The binder covers a largely helical surface of ABC-three component system middle component 6, from Vibrio. This surface mixes aromatic and aliphatic side chains with polar groups and takes in neighboring loops and strands. The binder is a helical minibinder of 85 residues. Every structure and every verdict on binding here comes from computation, with no experiment behind it.

Target sequence: MIINNVQSPTLSLYYIGANIISLIKGHQFNSICPTLLFHEYCKKFNIISYSYFVNGLDWLYITQTIDINDHGDLLLCNL

Starting binder: SDDEEIKKKLKKFWKKMGIFDGTSDEEVDKEAEETLKRLKEQAELNKEVEKKHPELVEIFKEYLKISPEDAADPVEAFKKFRKKS

Folding the sequences together gives this model.
Amino acid sequence: MIINNVQSPTLSLYYIGANIISLIKGHQFNSICPTLLFHEYCKKFNIISYSYFVNGLDWLYITQTIDINDHGDLLLCNL
Amino acid sequence: SDDEEIKKKLKKFWKKMGIFDGTSDEEVDKEAEETLKRLKEQAELNKEVEKKHPELVEIFKEYLKISPEDAADPVEAFKKFRKKS
């Protein structure tokens, strides 16, 4: 297969966002600080820049999939 | 505009995360503009990933209040949430 650009599917915000949801679901209290979540992401999936990781969070936040509490921890918003 | 509303929402999010503490308002505004550009540029790649990875669609279906196709376009996603109230 010929690839005309260097972007990998693993750098798409759709892919990153889905993996973030999967990680947050695994936490008992549905709350995790961004720094720990980033560390878990890079260990479980693939190494990405913190900038790309935060862009994944941005995407989830503007779609109301995640929120953030007064302690700076990310929360998964259920339907 | 919707673009300005998205940038305001992003800046509030970043402030709560504390990731730009000590950064000038001008630099934060620049970062918000660059982030919005990246979100818009991702729409085509997101659609290709959606086709290749239908299992991800199921993850988003459980947590997004809109269709996964609209989530690939951040402007459309934001507009749909504004209109739900």

All mutations are in the binder. Each mutant is made from, and compared with, the best design so far, initially the starting binder.

What do L56I and Y63S do, given that binder L56 rests against target Y14, Y15 and A18, and binder Y63 against target I21, K25 and L76? Predicted affinity is about the same, so neither is kept. The isoleucine retains both tyrosines, while the serine only grazes I21 and K25. The ring at position 63 seems dispensable.

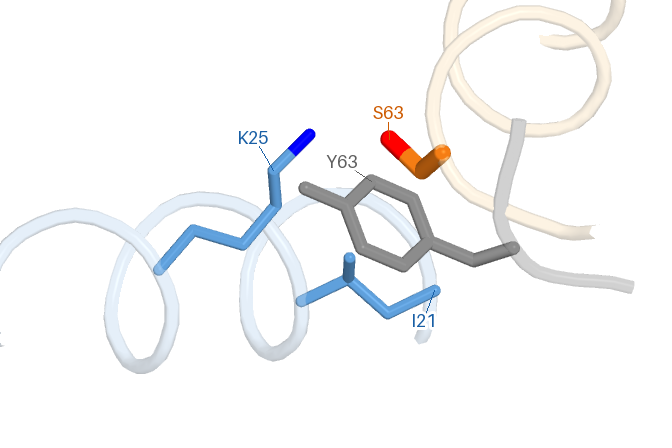
Y63S near target I21 and K25, with the old side chain gray, the new one orange and target residues blue. These views use one predicted model apiece and draw its polar contacts as dashes; the discussion ignores those that don't recur across predictions.

Binder L45 lies against target Q7 and S12, and binder F81 against target T63 and Q64. What follows from L45I and F81Y? Predicted affinity holds steady, and the starting binder stays. The isoleucine just brushes S12 and the tyrosine has no lasting contact, suggesting that the original contacts contribute modestly.

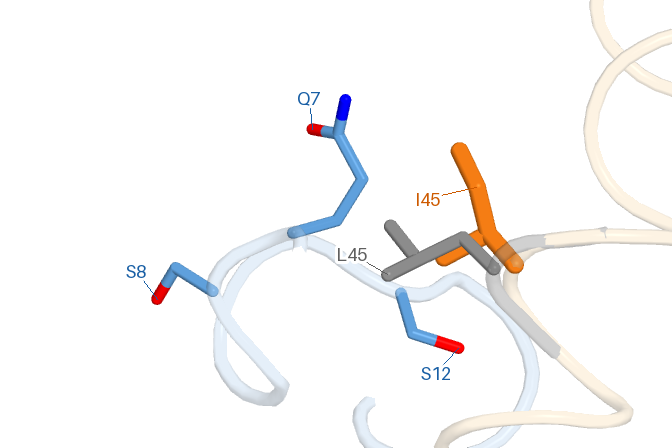
L45I with target Q7, S8 and S12.

How does L39I with A72F fare, when binder L39 touches target W59 and binder A72 scarcely reaches it? There is no real change in predicted affinity, and both are dropped. The isoleucine adds target I62 and the phenylalanine meets target Y14. However, binder N46 loses its hydrogen bond to the Y14 backbone, so gains and losses may cancel.

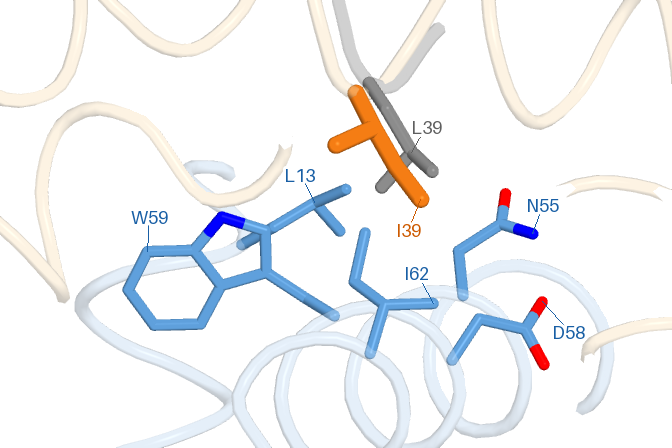
L39I with target L13, N55, D58, W59 and I62.

Binder F60 spans target Y14, G17, A18, I21 and W59, and binder Y63 also touches I21. What happens with F60R and Y63I? Predicted affinity stays level, and the mutant is set aside. The arginine touches only Y14, while the isoleucine covers A18 and I21, perhaps taking over part of the phenylalanine's role.

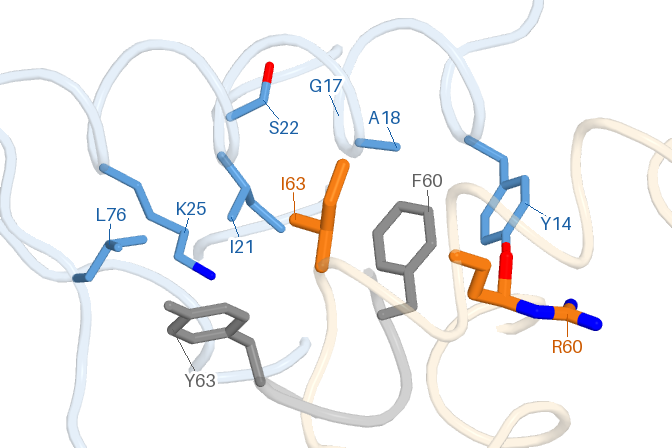
F60R and Y63I with target Y14, A18, I21 and K25.

Binder F13 sits among target L57, D58, Y61, I68 and L74, and binder E50 lies against target Y14. What comes of F13M and E50R? Predicted affinity is essentially unchanged, so neither carries forward. The methionine keeps all those neighbors but L74, and the arginine still meets Y14. A flexible nonpolar chain can apparently replace the ring.

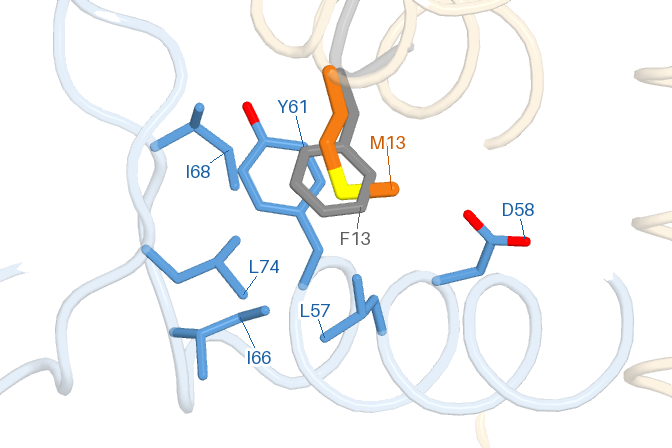
F13M with target L57, D58, Y61, I68 and L74.

What about F60M and F81I, replacing the binder rings that lie on the target's Y14–A18–W59 patch and on its T63 and Q64? Predicted affinity increases, and this becomes the best design so far. The methionine keeps Y14, A18 and W59, and the isoleucine keeps T63 and Q64. Binder N46 gains a hydrogen bond to target S12, and binder E50 one to target Y14. Slimmer side chains may let the binder settle better, though neither mutation can be credited alone.

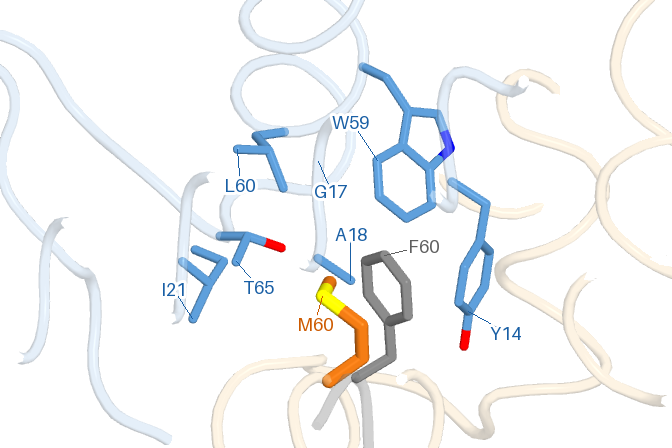
F60M with target Y14, G17, A18, I21 and W59.

Binder F13 occupies the site lined by target L57, Y61, I68 and L74, and binder K16 also touches I68. What is the effect of F13Y and K16I? Predicted affinity decreases, and both are discarded. The isoleucine keeps I68. The tyrosine hydrogen-bonds to the side chain and backbone of target D58 but leaves L57, I68 and L74. Its hydroxyl may draw the ring away from useful nonpolar contacts, although K16I could share the blame.

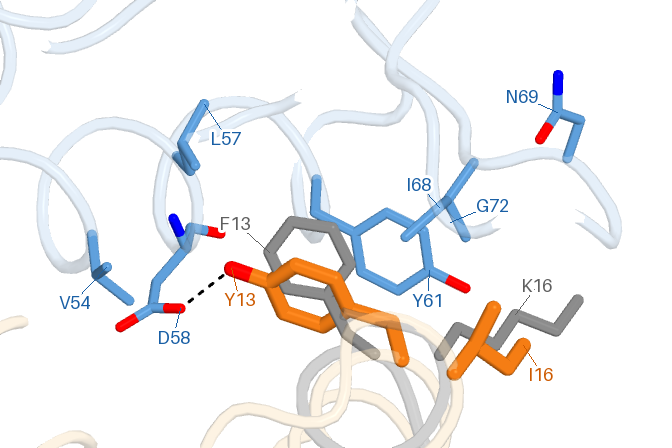
F13Y and K16I with target L57, D58, Y61 and I68.

Binder L10 contacts target D58 and I62, and binder I81 contacts target T63 and Q64. Where do L10K and I81Q lead? Predicted affinity decreases sharply, so the mutant is dropped. The lysine forms a salt bridge with D58 but leaves I62, and binder W14 loses its hydrogen bond to D58. The glutamine bonds to the T63 backbone and leaves Q64. These new polar links probably fail to repay the cost of shedding water and losing existing contacts.

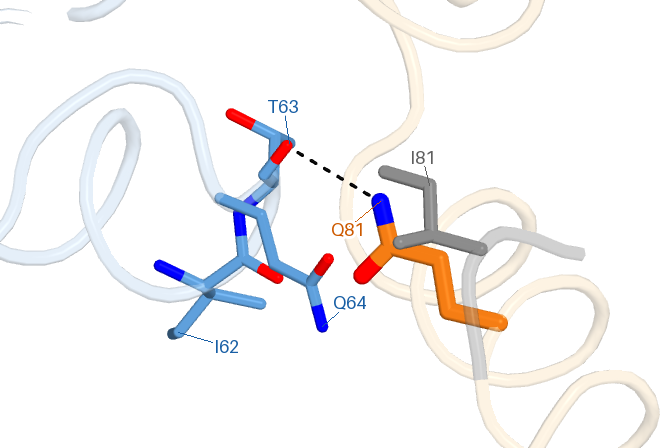
I81Q with target I62, T63 and Q64.

Binder Q42 touches target S12 and hydrogen-bonds to the backbone of target L13, while binder M60 meets target Y14, A18 and W59. What if Q42E is paired with M60F? The result is a decrease in predicted affinity, and Q42 and M60 stay. The glutamate keeps the L13 bond but loses S12, the restored phenylalanine now misses W59, and binder N46 loses its bond to the Y14 backbone. Either the added charge or the returning ring could be responsible.

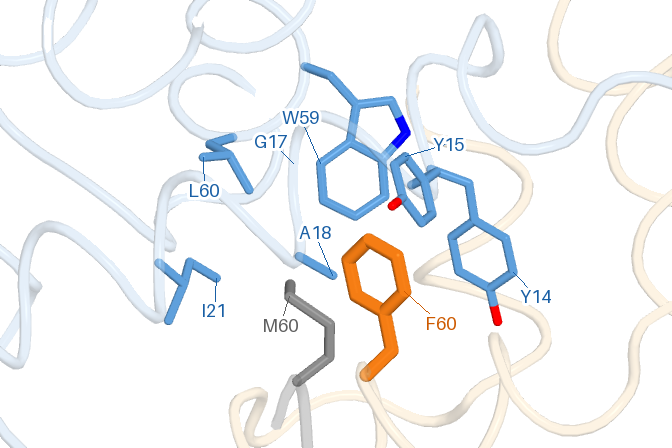
M60F with target Y14, A18, I21 and W59.

What do R38Q and F78V change, given that binder R38 hydrogen-bonds to target N55 and binder F78 leans on target I62? Predicted affinity hardly moves, and neither is adopted. The glutamine preserves the N55 bond, which apparently needs no positive charge. The valine only skims I62, at no evident net cost.

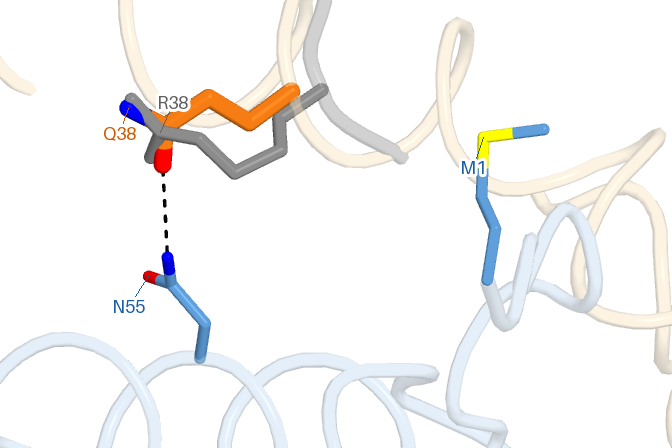
R38Q with target M1 and N55.

Binder F13 reaches target L57, D58, Y61, I68 and L74, and binder Y63 lies along target I21, K25 and L76. How do F13L and Y63F compare? They leave predicted affinity much as it was and are not retained. The leucine holds L57, Y61 and I68, and the phenylalanine keeps the tyrosine's neighbors and adds target T65. Nonpolar character seems to matter more than aromaticity at position 13.

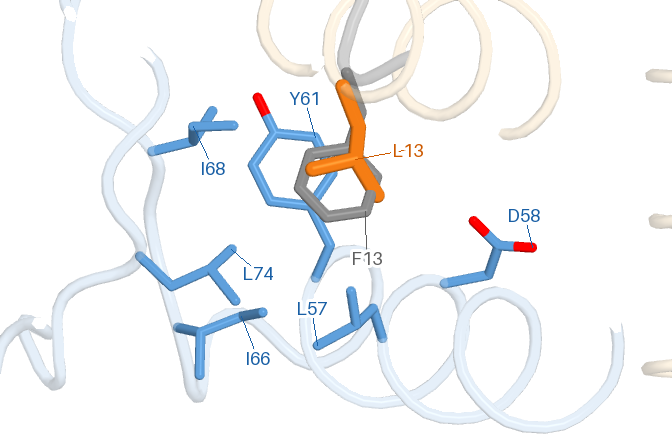
F13L with target L57, D58, Y61, I68 and L74.

What happens when M60L and Y63P replace the binder methionine on target Y14, A18 and W59 and the loop tyrosine on target I21, K25 and L76? Predicted affinity increases, making this the best design so far. The leucine keeps the methionine's partners, while the proline makes only glancing contact with target I21, T65 and L79. Binder Q42 gains a hydrogen bond to the backbone of target L11, and binder N46 one to that of target L13. Leucine's compact shape or a stiffer loop may improve the seating, but the two are not separated.

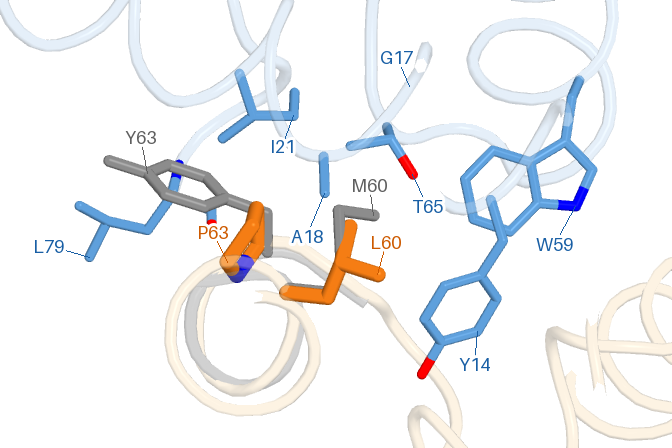
M60L and Y63P with target Y14, A18, I21, W59, T65 and L79.

Binder N46 now hydrogen-bonds to target S12 and the backbone of L13 and Y14, and binder L60 touches target Y14, A18 and W59. What results from N46F and L60F? Predicted affinity decreases steeply, and both are rejected. The binder shifts on the target, F46 merely rests against Y14, and F60 misses W59. Binder Q42 also loses its backbone bonds. A phenyl ring cannot replace an amide's hydrogen bonds, which likely explains part of the drop.

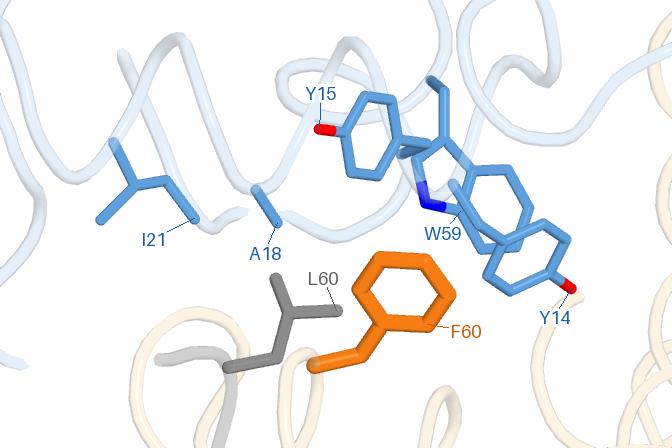
L60F with target Y14, Y15, A18, I21 and W59.

Binder K9 lies along target Y61 and I62, while binder N46 bonds to the target's S12–Y14 stretch. What does K9W do together with N46F? A large decrease in predicted affinity follows, and the mutant is discarded. The tryptophan trades I62 for target Q64. The phenylalanine touches target L13, Y14 and W59, but the asparagine's hydrogen bonds are gone. With N46F common to this mutant and the previous one, their loss is the likeliest cause.

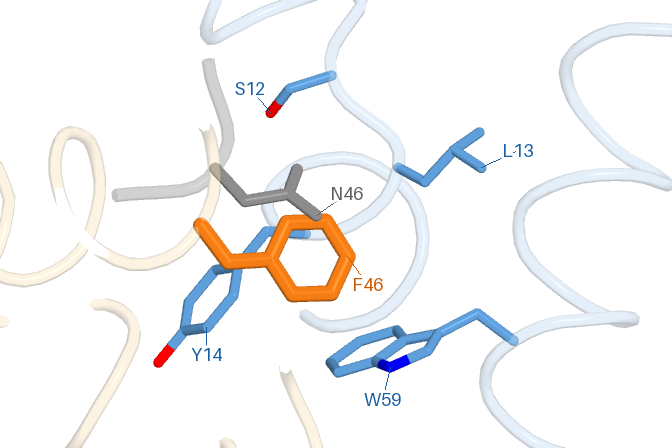
N46F with target S12, L13, Y14 and W59.

Binder E44 has no lasting target contact, and binder L64 only grazes target T63 and T65. What is the outcome of E44Q and L64G? Predicted affinity decreases greatly, so neither is kept. Neither new residue holds on to the target, and direct contacts do not explain the drop. Glycine may loosen the binder's loop and disturb its seating, since Q42 and N46 lose their bonds to target L11 and S12, respectively.

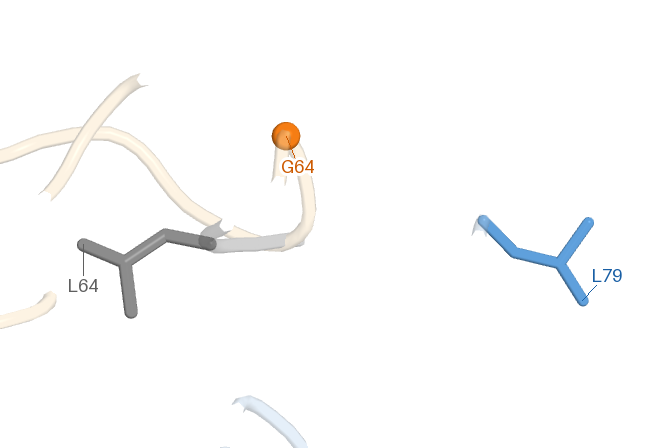
L64G with target L79.

Binder L56 meets target Y15 and A18, and binder K65 touches target Q64. How do L56I and K65Q turn out? Predicted affinity decreases, and the best design so far stands. The isoleucine adds target Y14 and the glutamine hydrogen-bonds to Q64, but binder N46 loses its bond to the backbone of target L13. L56I was tolerated earlier in another pairing, so K65Q or the changed surroundings may be responsible.

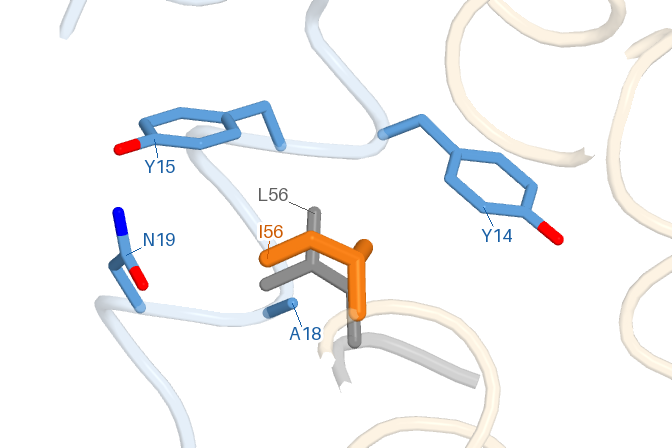
L56I with target Y14, Y15, A18 and N19.

Binder Q42 hydrogen-bonds to the backbone of target L11 and L13, and binder H53 just brushes target P9. What do Q42Y and H53L bring? They bring a decrease in predicted affinity and are left out. The leucine still scarcely reaches P9. The tyrosine touches L13 without the glutamine's hydrogen bonds, and binder N46 loses its bond to target S12. Losing the amide is the more plausible cause.

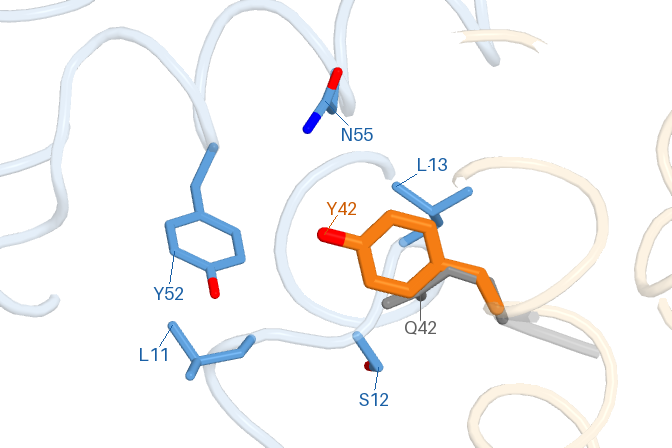
Q42Y with target L11, S12, L13, Y52 and N55.

The best design overall carries F60L, Y63P and F81I. Its predicted affinity is far higher than the starting binder's, and its interface is modelled with confidence.

Final binder: SDDEEIKKKLKKFWKKMGIFDGTSDEEVDKEAEETLKRLKEQAELNKEVEKKHPELVEILKEPLKISPEDAADPVEAFKKIRKKS

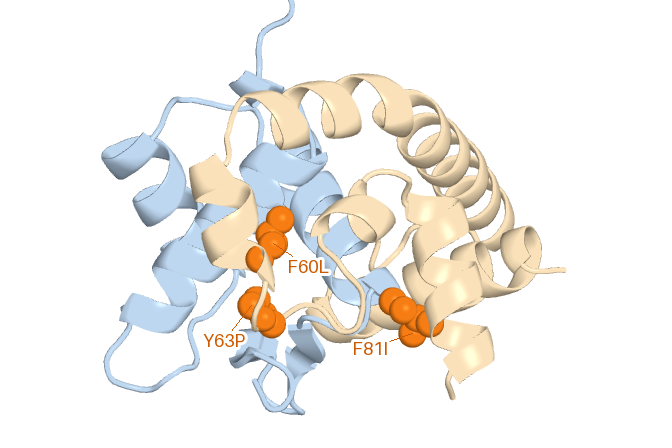
The final complex, with the target pale blue, the binder pale orange and side chains that differ from the start as orange spheres.

The predictions favor amides at binder Q42 and N46, hydrogen-bonding to the target's L11–Y14 stretch, largely through its backbone. Every mutant that replaces either has lower predicted affinity, though always alongside another mutation. Against target Y14, A18 and W59, they favor leucine or methionine at binder position 60 over phenylalanine, with isoleucine at 81 beside target T63 and Q64.

Across the interface, they favor nonpolar residues at binder positions 10 and 13, facing target I62 and the L57–Y61–I68 site, with binder W14 bonded to target D58. Phenylalanine, methionine and leucine all serve at 13. Position 38 can reach target N55 with arginine or glutamine, and position 63 tolerates varied side chains, with proline in the best design. The predictions argue against glycine at binder position 64, rings in place of the two amides, and giving up nonpolar contact for new polar bonds to target D58.